A minibinder against a beta/gamma crystallin domain protein

The target is a beta/gamma crystallin 'Greek key' domain-containing protein from Conidiobolus coronatus: MKFILILPTLITSLSSRHLERRADGDTLSLYEHSSYNGREWKFTPRIFCKTLDGDARNQASSAHWRVKAPRNFKVQFYTEDNCRGNMKEWPGDQRYEDQPSNFGADGINDVIKSFRLVQQD

The starting design is a helical minibinder of 94 residues: SMTMTELNAKFHEVLIKYGPDKDLDELHFEIILSEEENAGESPEERKKKMAKVVVEFLEELRKNPKSEEEKKNAEIMLEKVKEIIEEAIREAQQ

Computed backbone of the complex, before any changes:
Amino acid sequence: MKFILILPTLITSLSSRHLERRADGDTLSLYEHSSYNGREWKFTPRIFCKTLDGDARNQASSAHWRVKAPRNFKVQFYTEDNCRGNMKEWPGDQRYEDQPSNFGADGINDVIKSFRLVQQD
Amino acid sequence: SMTMTELNAKFHEVLIKYGPDKDLDELHFEIILSEEENAGESPEERKKKMAKVVVEFLEELRKNPKSEEEKKNAEIMLEKVKEIIEEAIREAQQ
């Protein structure tokens, strides 16, 4: 009987699905090279500053994101830890193809140390 | 009085210093849900509801810590967040 084995799987899947939906909902990728090329580093974007402490620190040349929040957010990138220093920002709902493909043109290539979402009123 | 932006900045400074990344990701989601539910409320009600979400989240961390360090950090965050809330209340009464 196949139905008996489904119940334990469904319970585990429902718990994992809830957490997975939050992890899959909003994404932000930093890329080593311009035009979304090279190594990719994936993050869950959030309103709390994320200081880069791994391989992506000072390495980002482009970024792509999907932000599903119903309010108008900005995505902010900073040149210092803890969302300090020089800042550049884009609309969170910016069209995917219009998101920053060349941080060099934005003046922050290879100097990004932190990022966050900011909710606009 | 303290704006929503100022309140968020004060909370965030405390939370990023003491909060683990995984818990901050979860708290972000809870705050976004609260903002969606309260979008039509006054600025003062929105601040009150957001502060409540933060406090309740931190109380859960304190009650169910994964380590003694996490418990101590939750206690510190609660103390500092409550001080920020008291400051906001005092400013609203001026």
């Amino acid at each position: 009987m196949k139905f008996i084995l489904i119940l334990p799987t469904l319970i585990t899947s429902l718990s994992s699905r809830h957490l997975e939906r939050r992890a899959d909902g909003d994404t932000l990728s930093l890329y080593e090279h311009s035009s979304y090329n090279g190594r990719e580093w994936k993050f869950t974007p959030r309103i709390f500053c994320k200081t880069l402490d791994g391989d992506a620190r000072n390495q980002a040349s482009s970024a792509h994101w999907r932000v599903k929040a119903p309010r108008n957010f900005k995505v902010q990138f900073y040149t210092e830890d803890n969302c300090r220093g020089n800042m550049k920002e884009w609309p969170g709902d910016q069209r995917y193809e219009d998101q920053p493909s060349n941080f060099g043109a934005d003046g922050i290539n290879d100097v990004i140390k932190s990022f966050r979402l900011v909710q606009q009123d | 009085s303290m704006t929503m932006t100022e309140l968020n900045a004060k909370f965030h400074e405390v939370l990023i210093k003491y909060g683990p990344d995984k818990d901050l990701d979860e708290l972000h989601f809870e705050i976004i849900l609260s903002e969606e539910e309260n979008a039509g409320e006054s600025p003062e009600e929105r601040k009150k509801k957001m502060a409540k979400v933060v406090v309740e989240f931190l109380e859960e961390l304190r009650k169910n810590p994964k380590s003694e360090e996490e418990k101590k950090n939750a206690e510190i965050m609660l103390e500092k967040v409550k001080e920020i809330i008291e400051e906001a209340i005092r400013e609203a009464q001026q």

The site centres on a target loop in which hydrophobic Ile47 and Phe48 lie between basic Arg46 and Lys50. Nearby are a strand running from Arg116 to Gln119 and a helix bearing Arg21 and Arg22. The binder meets this surface mainly with its first two helices. All structures and binding outcomes here are predicted, not measured. Each mutant is made from, and compared with, the best design so far, called the reference.

L15Y replaces a leucine in the binder's first helix that rests against the target's Phe48. The mutant is predicted to bind much more weakly, and it cannot be placed reliably on the target. The larger, more polar tyrosine probably fits poorly beside Phe48.

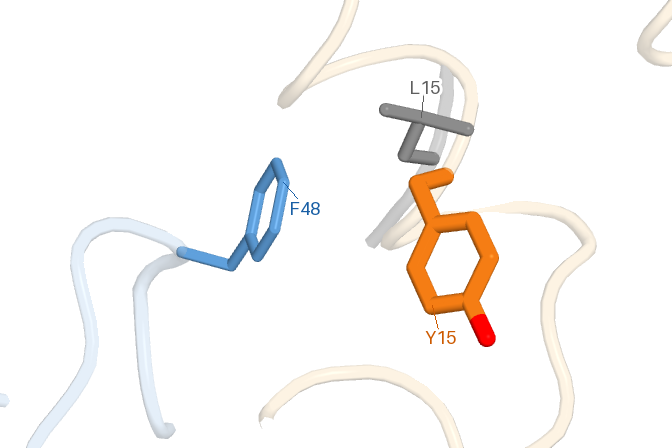
L15Y laid onto the reference pose near target Phe48, with the old side chain gray, the new one orange and target residues blue. Throughout, dashed lines are the polar contacts of just the one model drawn; only those that persist from model to model count as bonds in the text.

In N8H+E35M+K63D, only Glu35 of the second helix starts with a steady contact, a hydrogen bond to the target's Gln119. Predicted binding is much weaker, with no dependable pose. The effects of the three mutations cannot be separated.

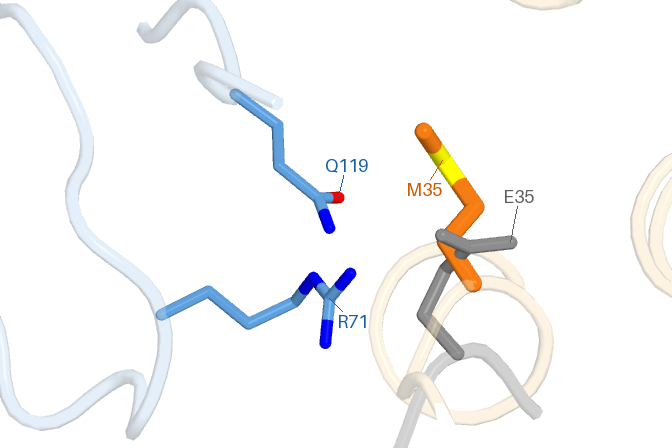
E35M overlaid on the reference pose, with target Arg71 and Gln119.

H28R alters a second-helix histidine that lies against the target's Arg46 and Phe48 and hydrogen-bonds to its Ile47 backbone. This mutant is predicted to bind more weakly, and its placement is uncertain. Arginine may be unable to reproduce the compact ring's fit, and it brings positive charge to an already basic loop.

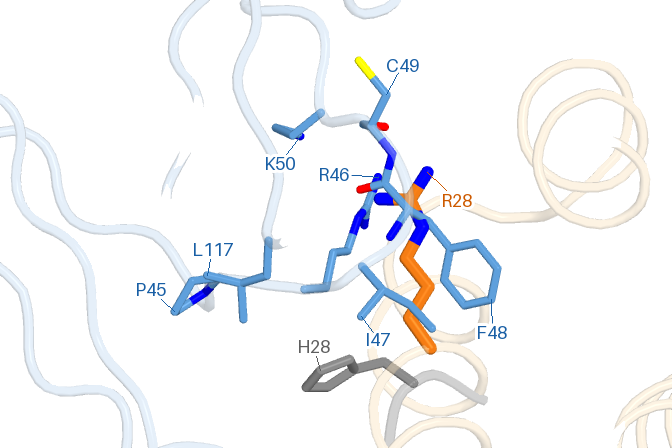
H28R overlaid on the reference pose, with target Arg46, Ile47, Phe48 and Lys50.

I16T shortens a first-helix side chain that touches the target's Phe48, Cys49 and Asn82. The prediction is for much weaker binding, and no clear pose emerges. Threonine keeps the branched shape but offers less hydrocarbon surface, which this patch appears to need.

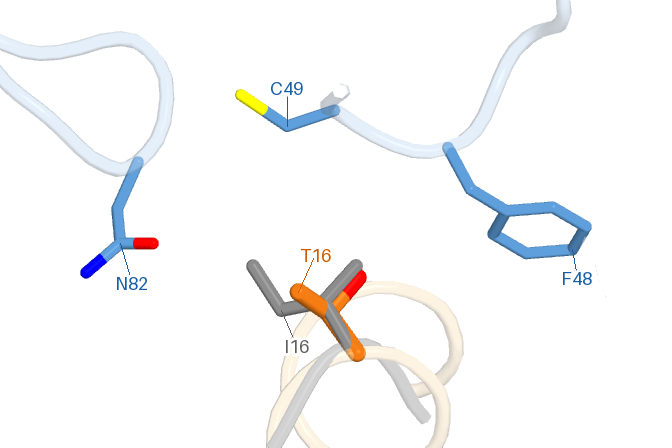
I16T overlaid on the reference pose, with target Phe48, Cys49 and Asn82.

E26N+I32K+R46H spans the second and third helices. The binder's Glu26 has no steady partner, its Ile32 touches target Pro70 and Phe73, and its own Arg46 pairs with target Asp121 while lying near target Arg71. The mutant is predicted to bind far more weakly and lacks a reliable pose. Placing lysine on a hydrophobic patch is a plausible cause, though it is not tested alone.

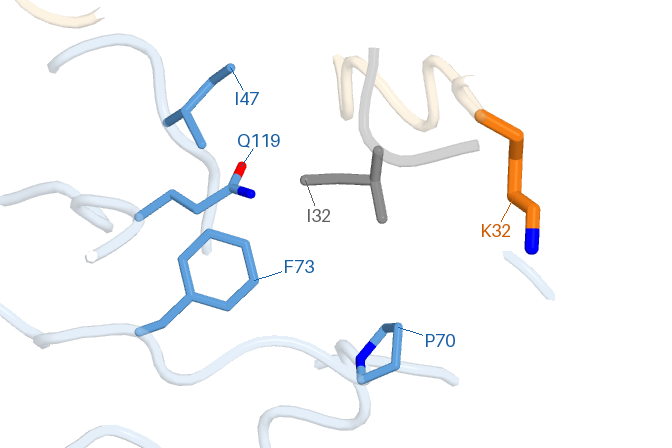
I32K overlaid on the reference pose, with target Ile47, Pro70 and Phe73.

H12D+E35M+E69Q replaces first-helix His12, which touches the target's Ile47 and Phe48 and bonds to the Ile47 backbone. It also changes Glu35, the partner of target Gln119, and Glu69, which has no steady contact. This mutant is predicted to bind much more tightly and becomes the reference. Asp12 forms a salt bridge with target Arg116, lies against Phe48 and Cys49, and hydrogen-bonds to the Cys49 backbone. The pose shifts, and the binder's Met35, Met4 and Thr5 engage target Gln119, with Met4 also reaching Asp121. A short carboxylate that serves both an arginine and the loop backbone is the likeliest explanation, although the mutations arrive together.

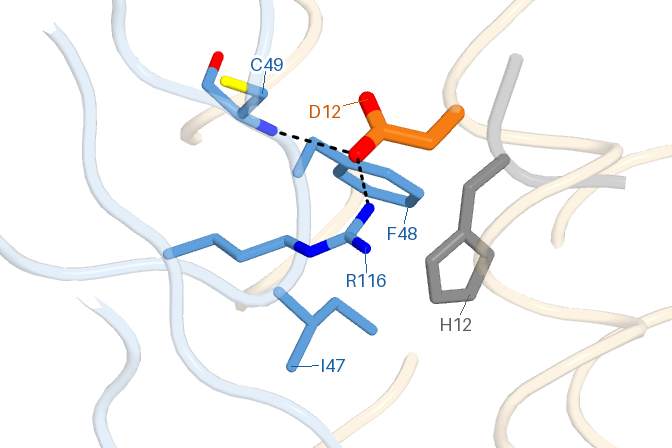
H12D with target Ile47, Phe48, Cys49 and Arg116.

I16T+K22E+K49Q changes Ile16, now against the target's Cys49 and Asn82, and two binder lysines without steady contacts. Much weaker binding is predicted. Thr16 only grazes the loop, and the binder's His28 loses its packing against target Ile47 and Phe48. Together with the single I16T mutant, this suggests that isoleucine helps seat the binder on the loop.

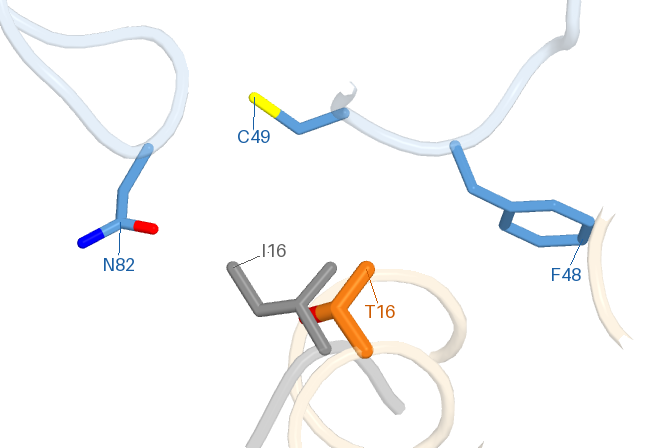
I16T with target Phe48, Cys49 and Asn82.

N8H+E30K+I31V alters first-helix Asn8, which bonds to the target's Ile47 backbone, and two second-helix residues: Glu30, without a steady partner, and Ile31, against target Ile47 and Phe48. Predicted binding is about the same, so the reference stays. His8 keeps the backbone bond, adds another to target Gln119, and touches Ile47 and Val118. Val31 retains its partners, but the binder's His28 leaves target Phe48, so gains and losses may cancel.

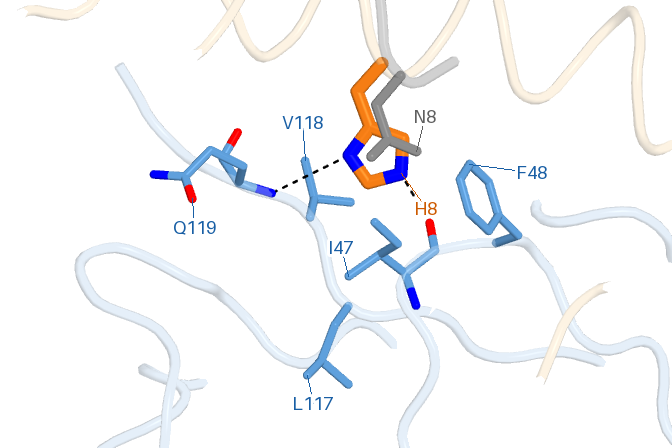
N8H with target Ile47, Val118 and Gln119.

N8H+A9L+K22E combines the same replacement of Asn8 with changes at Ala9, which only brushes the target's Arg116, and the noncontacting Lys22. The mutant is predicted to bind more tightly, and all three mutations are carried forward. In a shifted pose, His8 bridges the backbones of target Ile47 and Gln119, and Leu9 rests on target Val118, although the binder's Asp12, His28 and Met35 each lose some packing. The first helix probably gains from covering the strand more fully, but no single mutation can be credited.

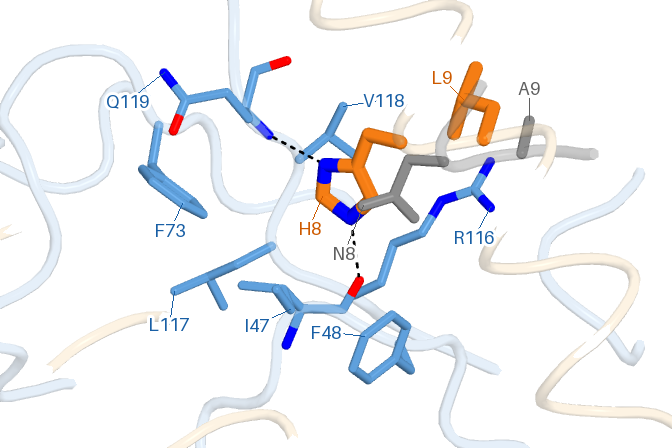
N8H+A9L with target Ile47, Arg116, Val118 and Gln119.

I31V, now alone, trims a methyl group from the side chain against the target's Ile47 and Phe48. Tighter binding is predicted, making this the reference. Val31 touches only Ile47, while the binder's His28 regains target Phe48 and its Thr3 loses a hydrogen bond to target Asp121. The smaller residue may let His28 settle against the loop, but this would depend on context, since the earlier mutant containing I31V shows no such gain.

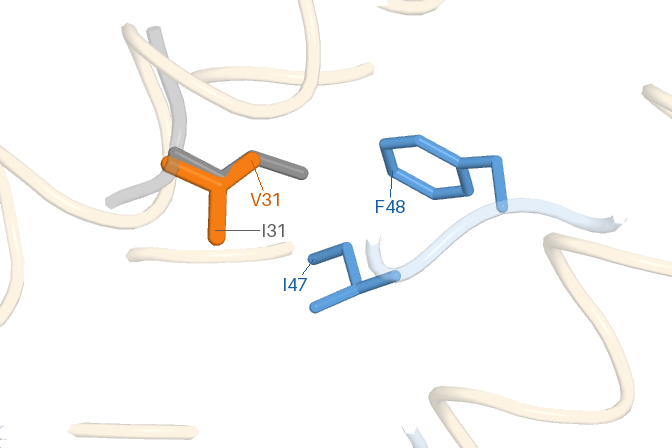
I31V with target Ile47 and Phe48, the old binder laid onto the new pose.

E13K+R46F+I89Y changes the binder's Glu13, salt-bridged to target Arg84, its Arg46, against target Arg71, and its fourth-helix Ile89, which has no steady contact. The mutant is predicted to bind much more weakly, with no trustworthy placement. Charge reversal opposite Arg84 is a likely contributor, though either new aromatic residue could also interfere.

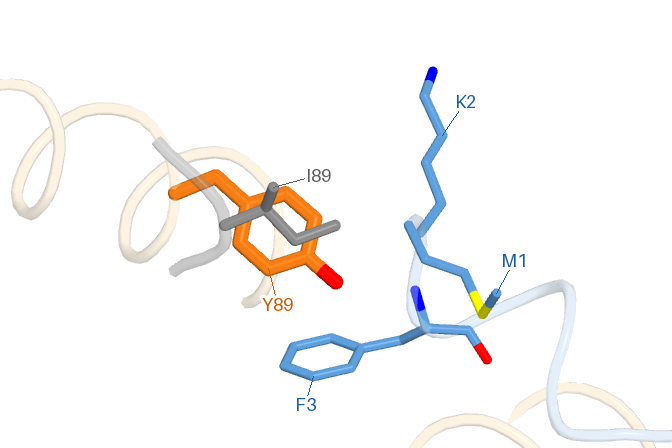
I89Y overlaid on the reference pose, with target Met1, Lys2 and Phe3.

E37K reverses the charge of a second-helix residue with no steady target contact. Predicted binding is essentially unchanged, and the mutation is not kept. Lys37 finds no partner either, which probably explains the tolerance.

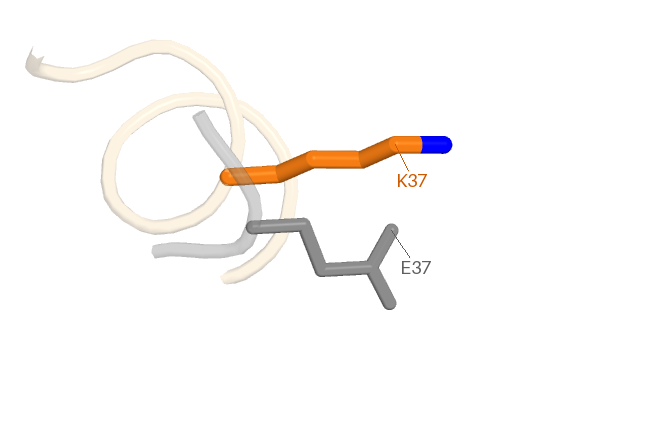
E37K, the old binder laid onto the new pose, with no target residue near enough to draw.

L9F puts an aromatic ring in place of the leucine on the target's Val118. The mutant is predicted to bind more weakly. Phe9 touches target Arg116 as well as Val118, but the pose moves and the binder's Thr5 loses its bond to the target's Gln119 backbone. The ring may be too bulky for the helix to keep its alignment with the strand.

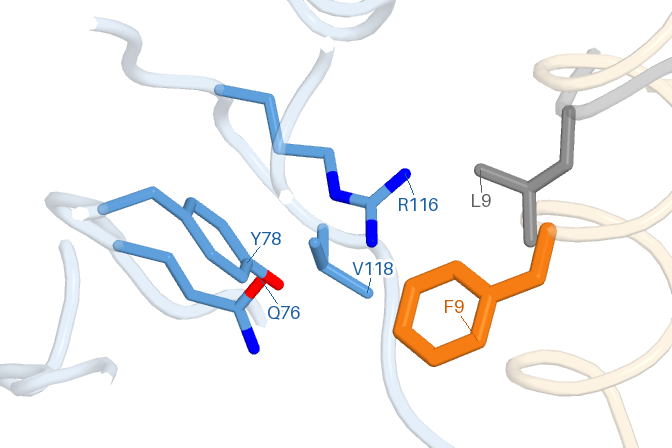
L9F with target Gln76, Tyr78, Arg116 and Val118.

H8I+L24K+E26V replaces the bridging His8, along with Leu24, which lies on target Arg46 and Phe48, and Glu26, now paired with target Arg22. The mutant is predicted to bind about as tightly as the reference, which is retained. Ile8 touches only target Ile47, Lys24 keeps the leucine's partners despite the like charge, and Val26 meets target His18 in a shifted pose. New nonpolar packing may offset the lost polar bonds, but the contacts do not fully explain the result.

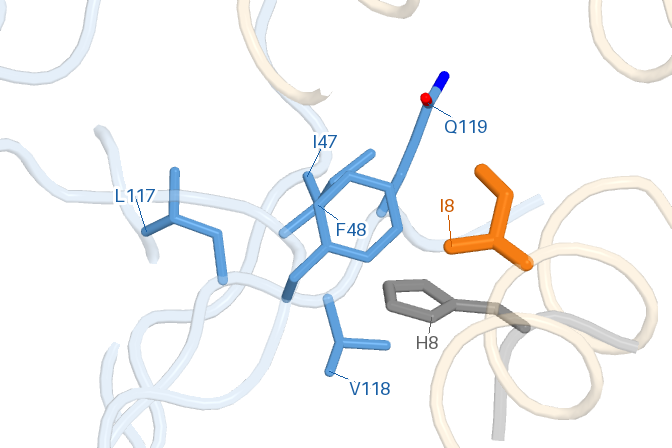
H8I with target Ile47, Val118 and Gln119.

V31L+E37N+K52Y enlarges the valine against the target's Ile47 and changes two binder residues without steady contacts. Predicted binding is little altered, and the reference stands. Leu31 reaches target Phe48 too, as do the binder's His8 and Phe11, while its Leu24 and His28 withdraw from that ring. The packing seems to be redistributed without net benefit.

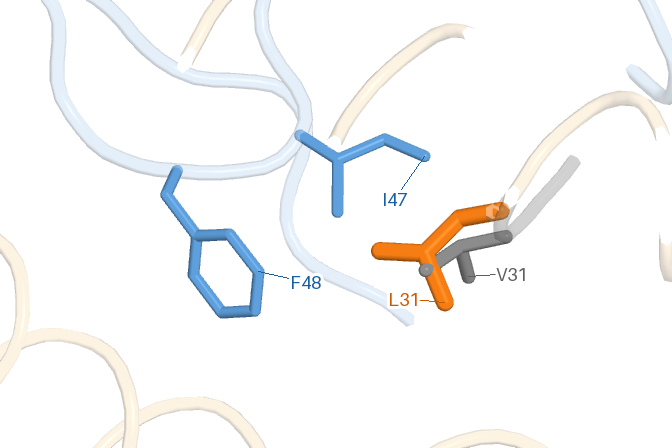
V31L with target Ile47 and Phe48, the old binder laid onto the new pose.

L9N+E36P+A88R changes Leu9, on target Val118, second-helix Glu36, salt-bridged to target Arg21, and the noncontacting Ala88. This mutant is predicted to bind far more weakly, and its pose is unresolved. Asparagine is a poor match for a hydrophobic partner, while proline removes a charge and can distort a helix, so either may contribute.

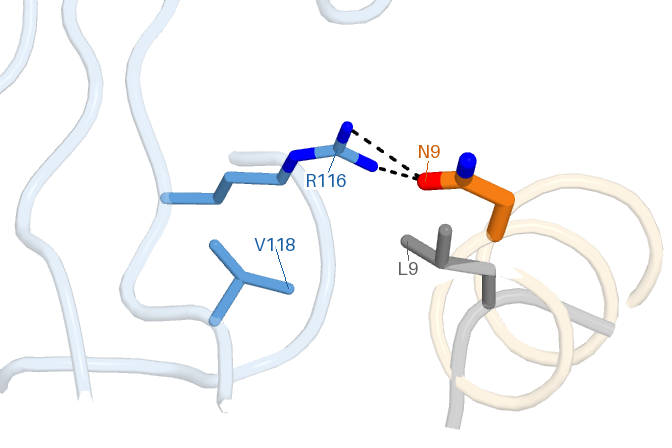
L9N with target Arg116 and Val118.

T3V+L15F+D25R alters Thr3, near the binder's amino terminus and against target Asp121, Leu15, on target Phe48, and second-helix Asp25, which hydrogen-bonds to target Thr44 and pairs with target Arg46. Binding is predicted to be much weaker. Phe15 still meets Phe48, but Val3 scarcely reaches Asp121 and Arg25 has no steady partner. As the pose shifts, the binder's Asp21 and Leu24 also lose contacts with the loop. Repulsion from target Arg46 is a likely cause, and crowding at position 15, as suspected for L15Y, may add to it.

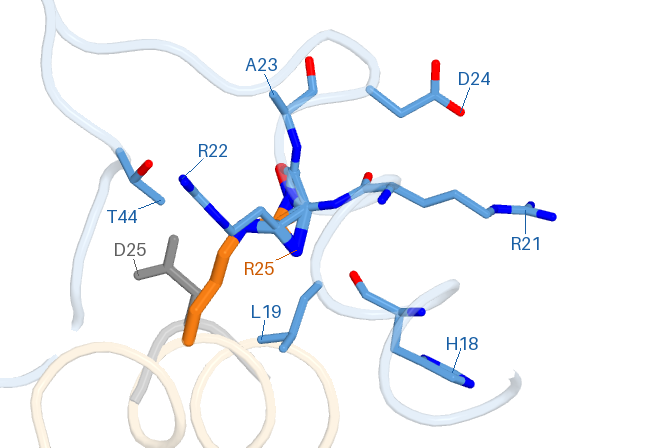
D25R with target Arg21, Arg22 and Thr44, the old binder laid onto the new pose.

The best design overall carries N8H+A9L+H12D+K22E+I31V+E35M+E69Q and is predicted to bind much more tightly than the start, with a confidently modelled interface. Its sequence is: SMTMTELHLKFDEVLIKYGPDEDLDELHFEVILSMEENAGESPEERKKKMAKVVVEFLEELRKNPKSEQEKKNAEIMLEKVKEIIEEAIREAQQ

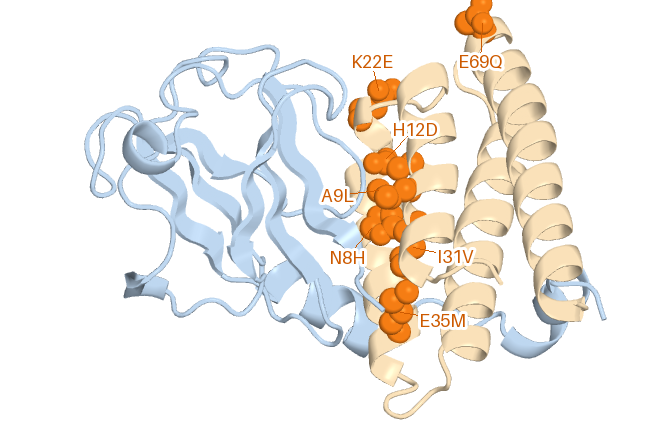
The final complex, with the target pale blue, the binder pale orange and side chains that differ from the start as orange spheres.

The predictions favor a binder that surrounds the target's Ile47 and Phe48 loop with moderately sized side chains: Leu15, Ile16, Leu27, His28 and Val31. Along the target strand, they favor leucine at binder position 9 against Val118, with Met4, Thr5 and His8 of the binder supplying hydrogen bonds. Binder positions 8, 24 and 31 allow some variation, at least in the combinations tried.

Around this centre, the predictions favor acidic residues facing the target's basic ones: Asp12 toward Arg116, Glu13 toward Arg84, Asp21 and Asp25 toward Arg46, and Glu36 toward Arg21. Single mutants argue against tyrosine at binder position 15, phenylalanine at 9, threonine at 16 and arginine at 28. Combined mutants suggest, less certainly, avoiding positive charge at 13, 25 and 32, asparagine at 9 and proline at 36.